Side-chain changes in a minibinder against a Mesorhizobium acyl carrier protein

The starting design is a helical minibinder of 64 residues that has no reliably defined position on its target, an acyl carrier protein from an unclassified Mesorhizobium.

Target sequence: MAEKVVEPGKLNMFSNDDPRKIFLDEVKNIIGDNEICLDDNFFDVGGDSLIAAELQANLDKSNNWRSPQLDEIIEAATFGDLYERICIRNHPSK

Starting binder sequence: SRSIEILLKYIYSADELIQFIEIAKEHDSDYNKGMARMVFEVRKDEFSDDEVSEVEEALDALNN

All structures described here, and all gains, losses and neutral results, are computed rather than measured. Each design is made from and compared with the baseline, the best design up to that point.

The first design combines Gln19Phe and Phe20Pro in the binder's second helix, where the original contacts cannot be assigned. The pair is disfavored by the calculation. The variant also lacks a settled position, so contacts offer no explanation, although proline cannot donate a backbone hydrogen bond and may disturb the helix.

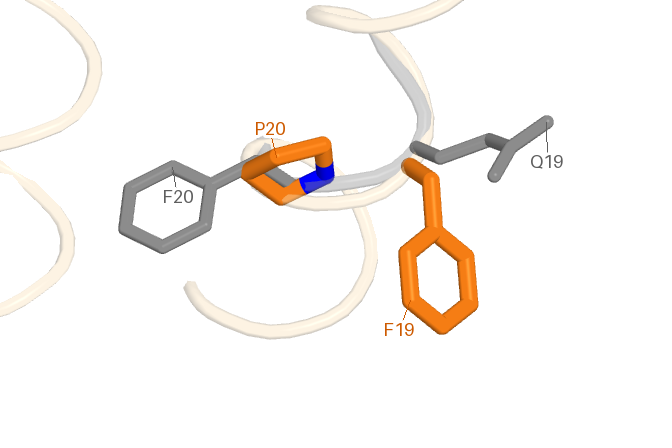
Gln19Phe and Phe20Pro with the old binder laid onto the new pose, old side chains in gray and new in orange; target residues, blue in other close-ups, are too distant to be drawn. The close-ups each come from a single predicted structure, whose polar contacts are dashed; the text counts only contacts that most of the models share.

Arg2Asn and Ile6Asn replace a charged and a hydrophobic residue of the first helix, neither with known partners. Predicted binding is weaker, and the placement remains uncertain. Asparagine is a poor helix former, which may contribute.

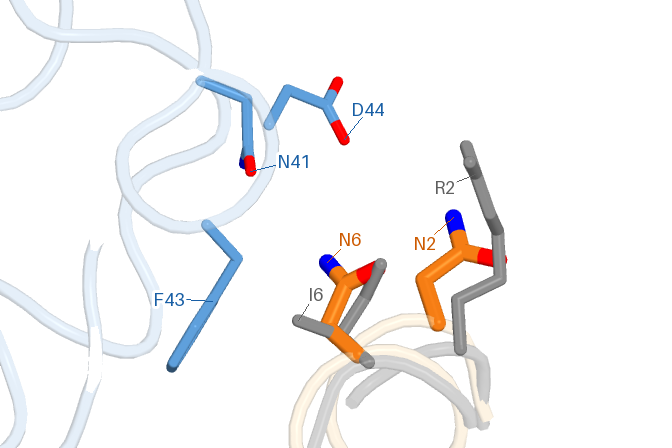
Arg2Asn and Ile6Asn with target Asn41, Phe43 and Asp44, the old binder laid onto the new pose.

His27Asn in the second helix and Tyr31Thr in the third exchange two rings, their contacts undefined, for small polar groups. Computed binding goes down. No dependable arrangement emerges to show which change matters.

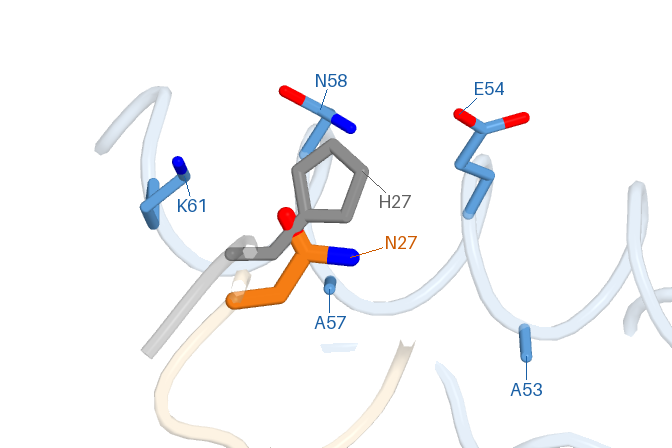
His27Asn with target Ala53, Glu54, Ala57, Asn58 and Lys61.

Tyr10Trp and Gln19Phe add aromatic bulk to the first and second helices, again at positions without assignable contacts. The combination is computed to be unfavorable. The binder still finds no clear site, leaving the cause open.

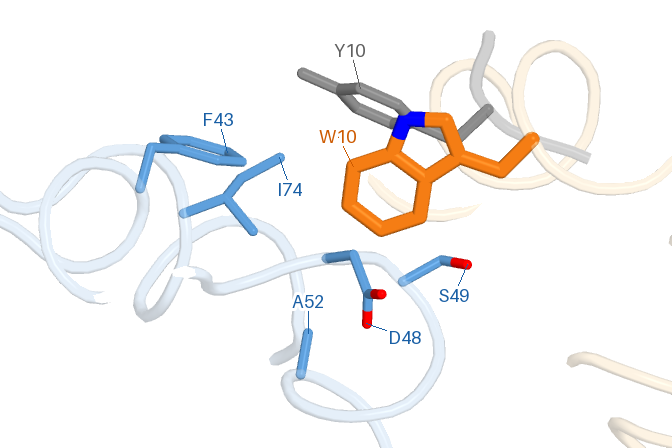
Tyr10Trp with target Phe43, Asp48, Ser49 and Ile74.

The next design carries Ile23Lys in the second helix and Tyr31Pro in the third; what the old residues touch is unknown. The calculation disfavors it, and the starting design remains the baseline. The variant cannot be placed reliably either, but a charge in place of a hydrophobic group and a proline in a helix are both plausible liabilities.

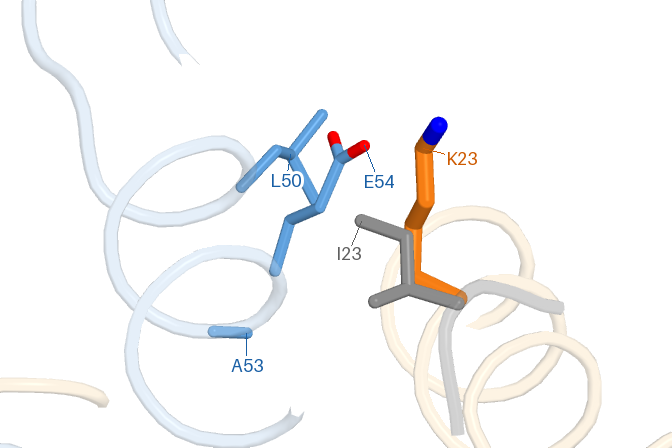
Ile23Lys with target Leu50, Ala53 and Glu54.

Ile6Leu in the first helix and Ile18Val in the second alter two isoleucines with no established partners. Predicted binding is much stronger, and both changes enter the baseline. The binder now takes a defined position, with Leu6 resting against target Asp71, Ile74 and Glu75, while Val18 makes no lasting contact. Leucine suits a helix better than isoleucine and may fit more easily beside target Ile74. Val18 could still act through the binder's own fold, so neither change can be credited alone.

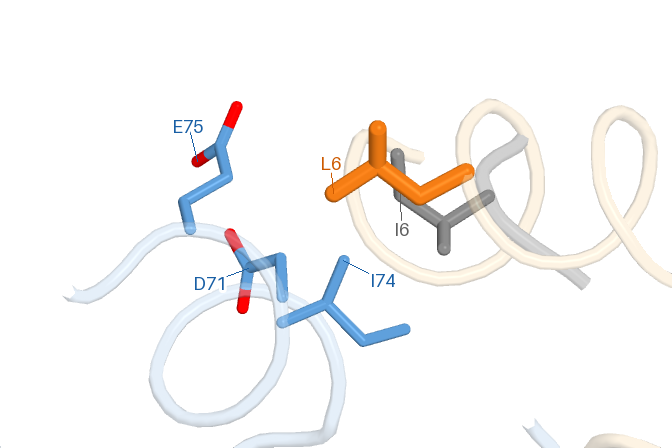
Ile6Leu with target Asp71, Ile74 and Glu75.

Glu26Arg and Asn32Leu follow. Glu26, in the second helix, has no persistent partner, whereas Asn32, in the third, lies against target Ala53 and forms hydrogen bonds to its backbone and to Gln56. The modelled interface improves, and both changes are carried forward. Arg26 forms a salt bridge with target Glu54, and Leu32 meets target Ala53 and Leu70. Binder His27 trades its packing against Glu54 for hydrogen bonds to target Glu54 and Lys61, and binder Phe20 reaches Leu70. The gain may come from placing a positive charge beside an acidic residue, from covering a nonpolar patch, or from both.

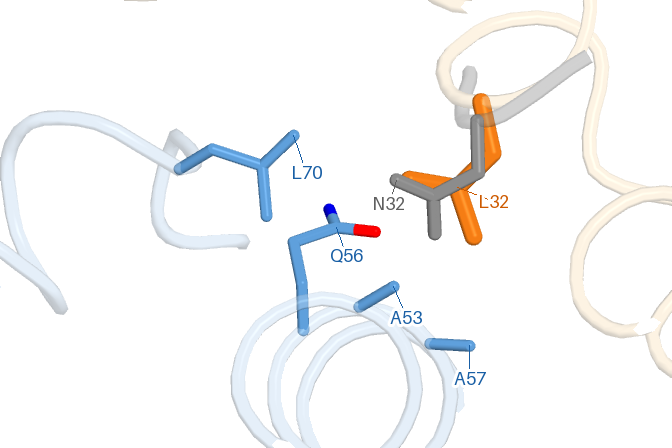
Asn32Leu with target Ala53, Gln56, Ala57 and Leu70.

Tyr10Ile and Leu32Phe replace a tyrosine that leans on target Phe43 and Ser49 and the leucine that covers Ala53 and Leu70. Computed binding goes down sharply. Ile10 retains only Ser49, and Phe32 touches Ala53 and Gln56 but not Leu70. Binder Phe20, Ile23 and Tyr31 lose their packing against target Leu70, Glu54 and Gln69, respectively, although His27 again lies against Glu54. The phenyl ring may be too bulky for its site, or isoleucine too short for its own; the pairing does not separate these possibilities.

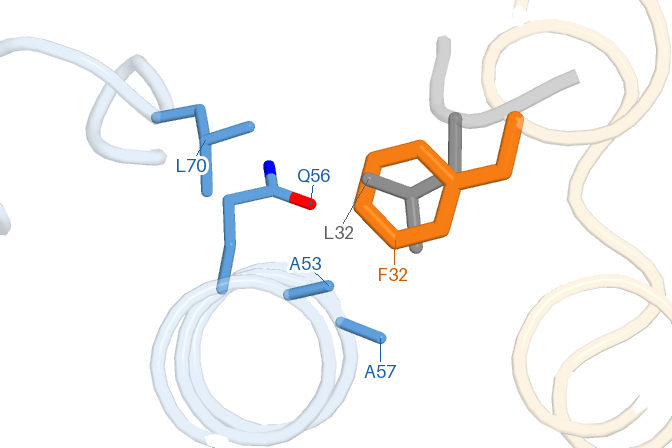
Leu32Phe with target Ala53, Gln56, Ala57 and Leu70.

Glu41Pro alters a third-helix residue that makes no regular contact with the target. Predicted binding is about the same, and the change is not kept. Pro41 is equally uninvolved, so any distortion it causes apparently spares the binding face.

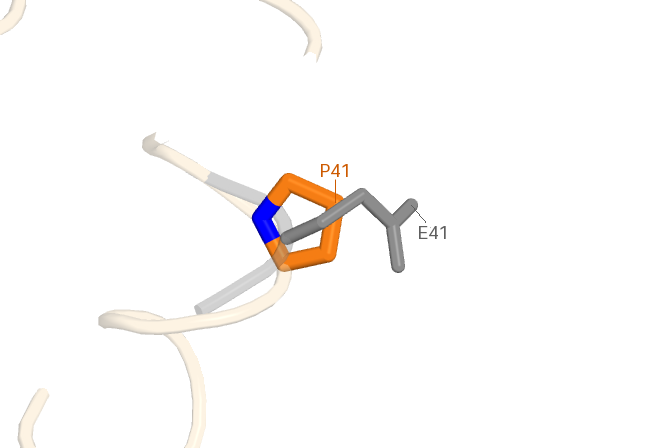
Glu41Pro, with no target residue near enough to be drawn.

Ile23Trp enlarges a side chain that sits against target Leu50, Ala53 and Glu54. This single change is strongly disfavored by the calculation, and the binder loses its defined position. Isoleucine probably fits closely against this target helix, leaving too little room for an indole ring.

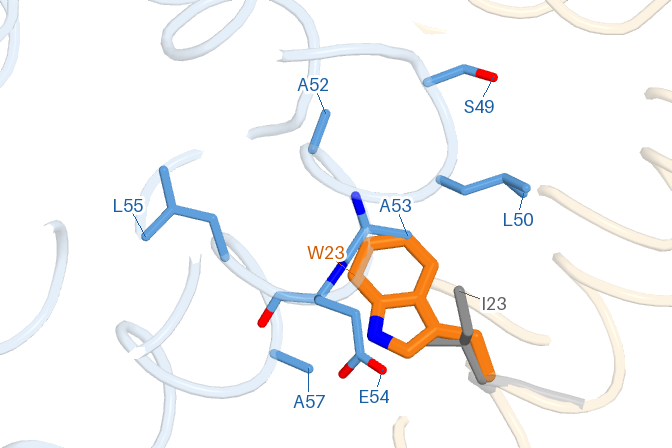
Ile23Trp laid onto the earlier design's pose, with target residues including Leu50, Ala53, Glu54 and Ala57.

Leu32Ile moves the branch point of the side chain that meets target Ala53 and Leu70. The effect is computed to be neutral, so leucine stays. Ile32 reaches the same partners, which suggests that the patch accepts either shape of medium-sized aliphatic group.

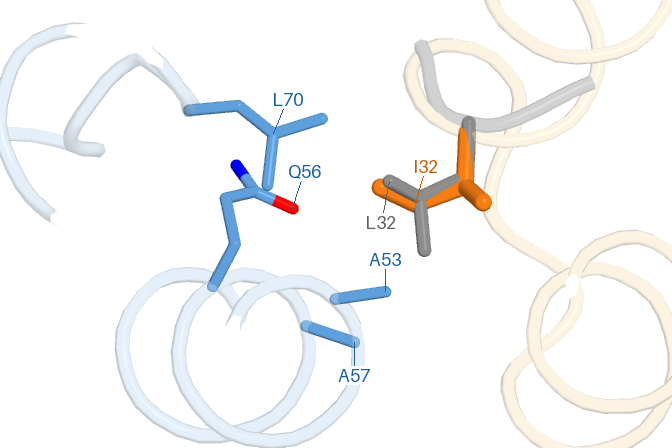
Leu32Ile with target Ala53, Gln56, Ala57 and Leu70.

Leu6Phe is paired with Glu16Gln. Leu6 lies along target Asp71, Ile74 and Glu75, and Glu16, in the second helix, only grazes target Leu50. Computed binding holds steady, and the baseline is retained. Phe6 keeps Ile74 but exchanges the acidic residues for Ser49, Gln16 remains at the edge of Leu50, and binder Tyr10 loses target Phe43. Gains and losses may roughly cancel, with Ile74 covered in either case.

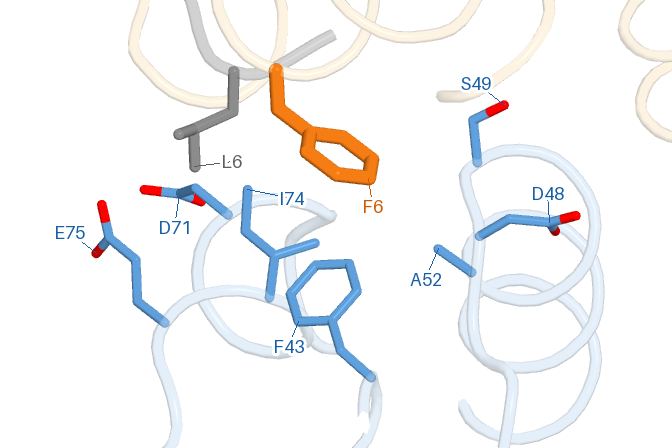
Leu6Phe with target residues including Phe43, Ser49, Asp71, Ile74 and Glu75.

Glu57Ala removes a charge from the binder's fourth helix, at a position with no stable target partner. The calculation shows no real preference, and glutamate is kept. The alanine does not engage the target either, consistent with a site outside the interface.

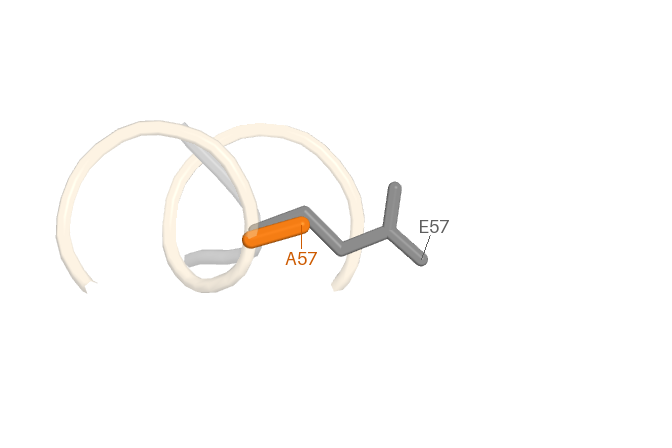
Glu57Ala, with no target residue within drawing distance.

Leu7Trp and Ile23Arg replace a first-helix leucine that touches target Leu70 and the isoleucine seated on Leu50, Ala53 and Glu54. Predicted binding is far weaker, and the binder can no longer be placed with confidence. Either larger residue could crowd the interface. The result agrees with a need for a compact nonpolar group at position 23, even with target Glu54 nearby, but Trp7 may share the responsibility.

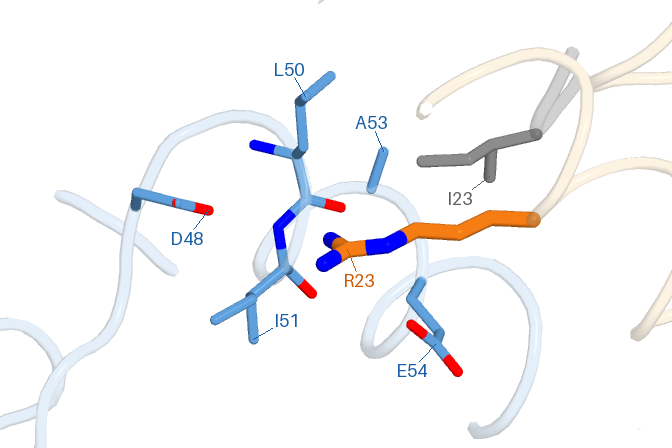
Ile23Arg with target Asp48, Leu50, Ile51, Ala53 and Glu54.

Gln19Met and Leu32Val alter the glutamine resting on target Leu50 and the leucine spanning Ala53 and Leu70. The modelled interface neither improves nor deteriorates appreciably, and neither change is adopted. Met19 keeps Leu50, while the shorter Val32 merely brushes Ala53 and Gln56. Binder Phe20 loses target Leu70, and Tyr31 gains a hydrogen bond to target Gln69. That bond, or the more hydrophobic methionine, may offset the thinner packing.

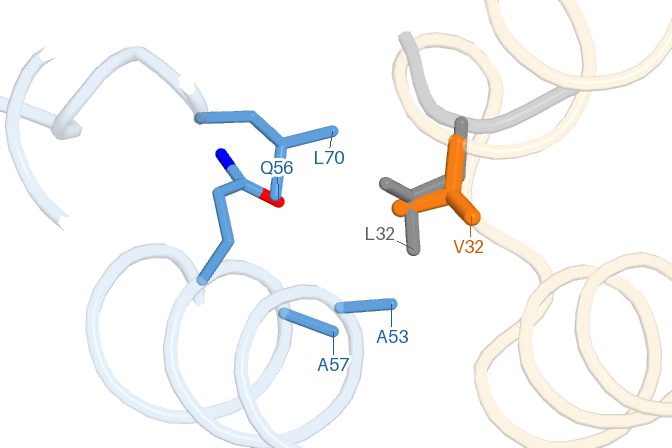
Leu32Val with target Ala53, Gln56, Ala57 and Leu70.

Asp60Ala neutralizes a fourth-helix residue that has no sustained contact with the target. Predicted binding is essentially unchanged, and the baseline stands. Ala60 also stays clear of the target. The hydrogen bond from binder Tyr31 to target Gln69 appears here too, with no evident net benefit.

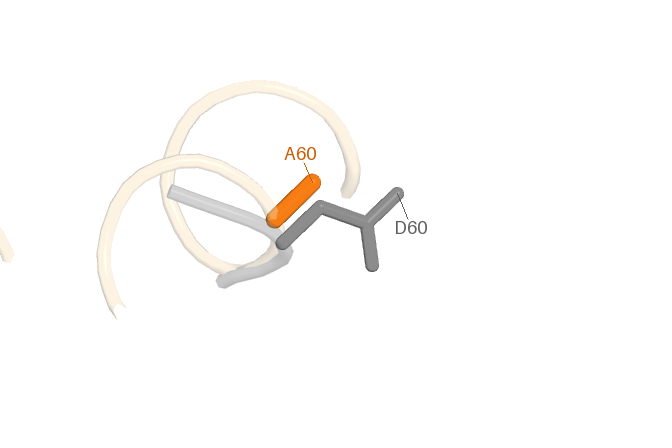
Asp60Ala, with no target residue close enough to appear.

Tyr10Met puts a flexible thioether in place of the ring lying against target Phe43 and Ser49. Computed binding goes up, and the change joins the baseline. Met10 gives up Phe43 but contacts target Phe42, Asp48, Ser49 and Ile74. Binder Glu16 gains a hydrogen bond to Ser49, and Phe20 shifts onto Ser49 from target Leu50 and Leu70. The unbranched chain probably reaches nonpolar surface at Phe42 and Ile74 that the rigid tyrosine and the shorter isoleucine miss.

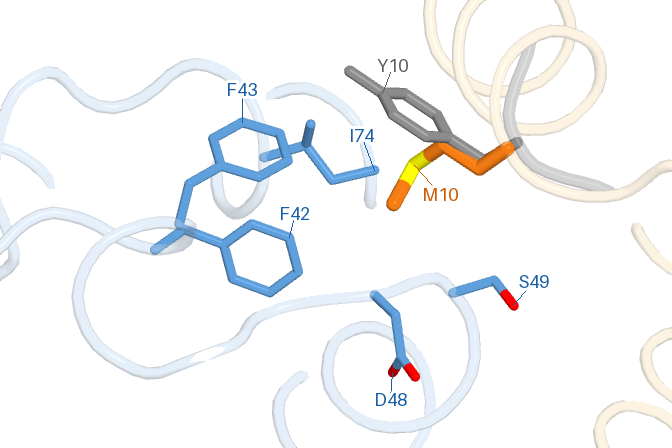
Tyr10Met with target Phe42, Phe43, Asp48, Ser49 and Ile74.

The best design overall therefore carries Ile6Leu, Tyr10Met, Ile18Val, Glu26Arg and Asn32Leu. Its predicted binding is far stronger than that of the starting design, and its interface is modelled with confidence.

Final binder sequence: SRSIELLLKMIYSADELVQFIEIAKRHDSDYLKGMARMVFEVRKDEFSDDEVSEVEEALDALNN

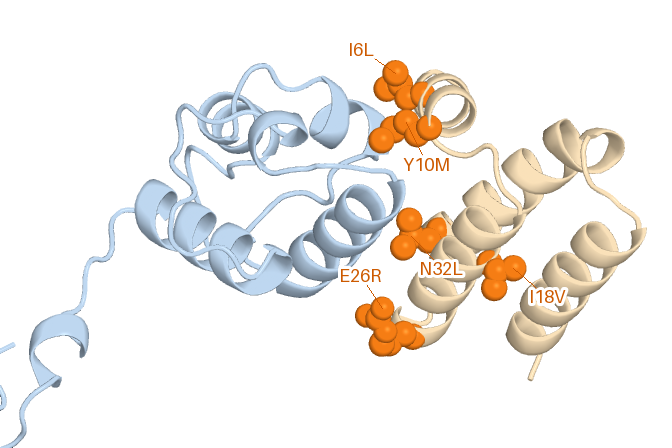
The whole final complex, with the target in pale blue, the binder in pale orange and the side chains that differ from the start as orange spheres.

Against this target, the predictions favor a nonpolar center built largely from medium-sized side chains. On the binder's first helix, Leu6 covers target Ile74, Leu7 meets Leu70, and a flexible Met10 reaches Phe42 and Ile74, with the adjoining Ile11 against Ser49. On the second, Gln19, Phe20 and a compact Ile23 cover the target helix around Ser49, Leu50 and Ala53. On the third, Tyr31, Leu32 and Met35 gather around target Leu70, and isoleucine serves about equally well at position 32.

Around this center, the favored design matches the target's polar groups. Binder Arg2 and Arg26 form salt bridges with target Glu75 and Glu54, respectively. Hydrogen bonds link binder Ser3 to target Asp71, Glu16 to Ser49, His27 to Glu54 and Lys61, and Tyr31 to Gln69 and the backbone of Leu70, although none of these binder residues is tested by a single change.

The clearest thing to avoid is bulk at position 23. Designs with a positive charge there, tryptophan at 7, isoleucine at 10 with phenylalanine at 32, or proline at 20 or 31 are also disfavored, though that evidence comes from paired changes. The changes tried at binder positions 41, 57 and 60, outside the interface, offer no predicted gain.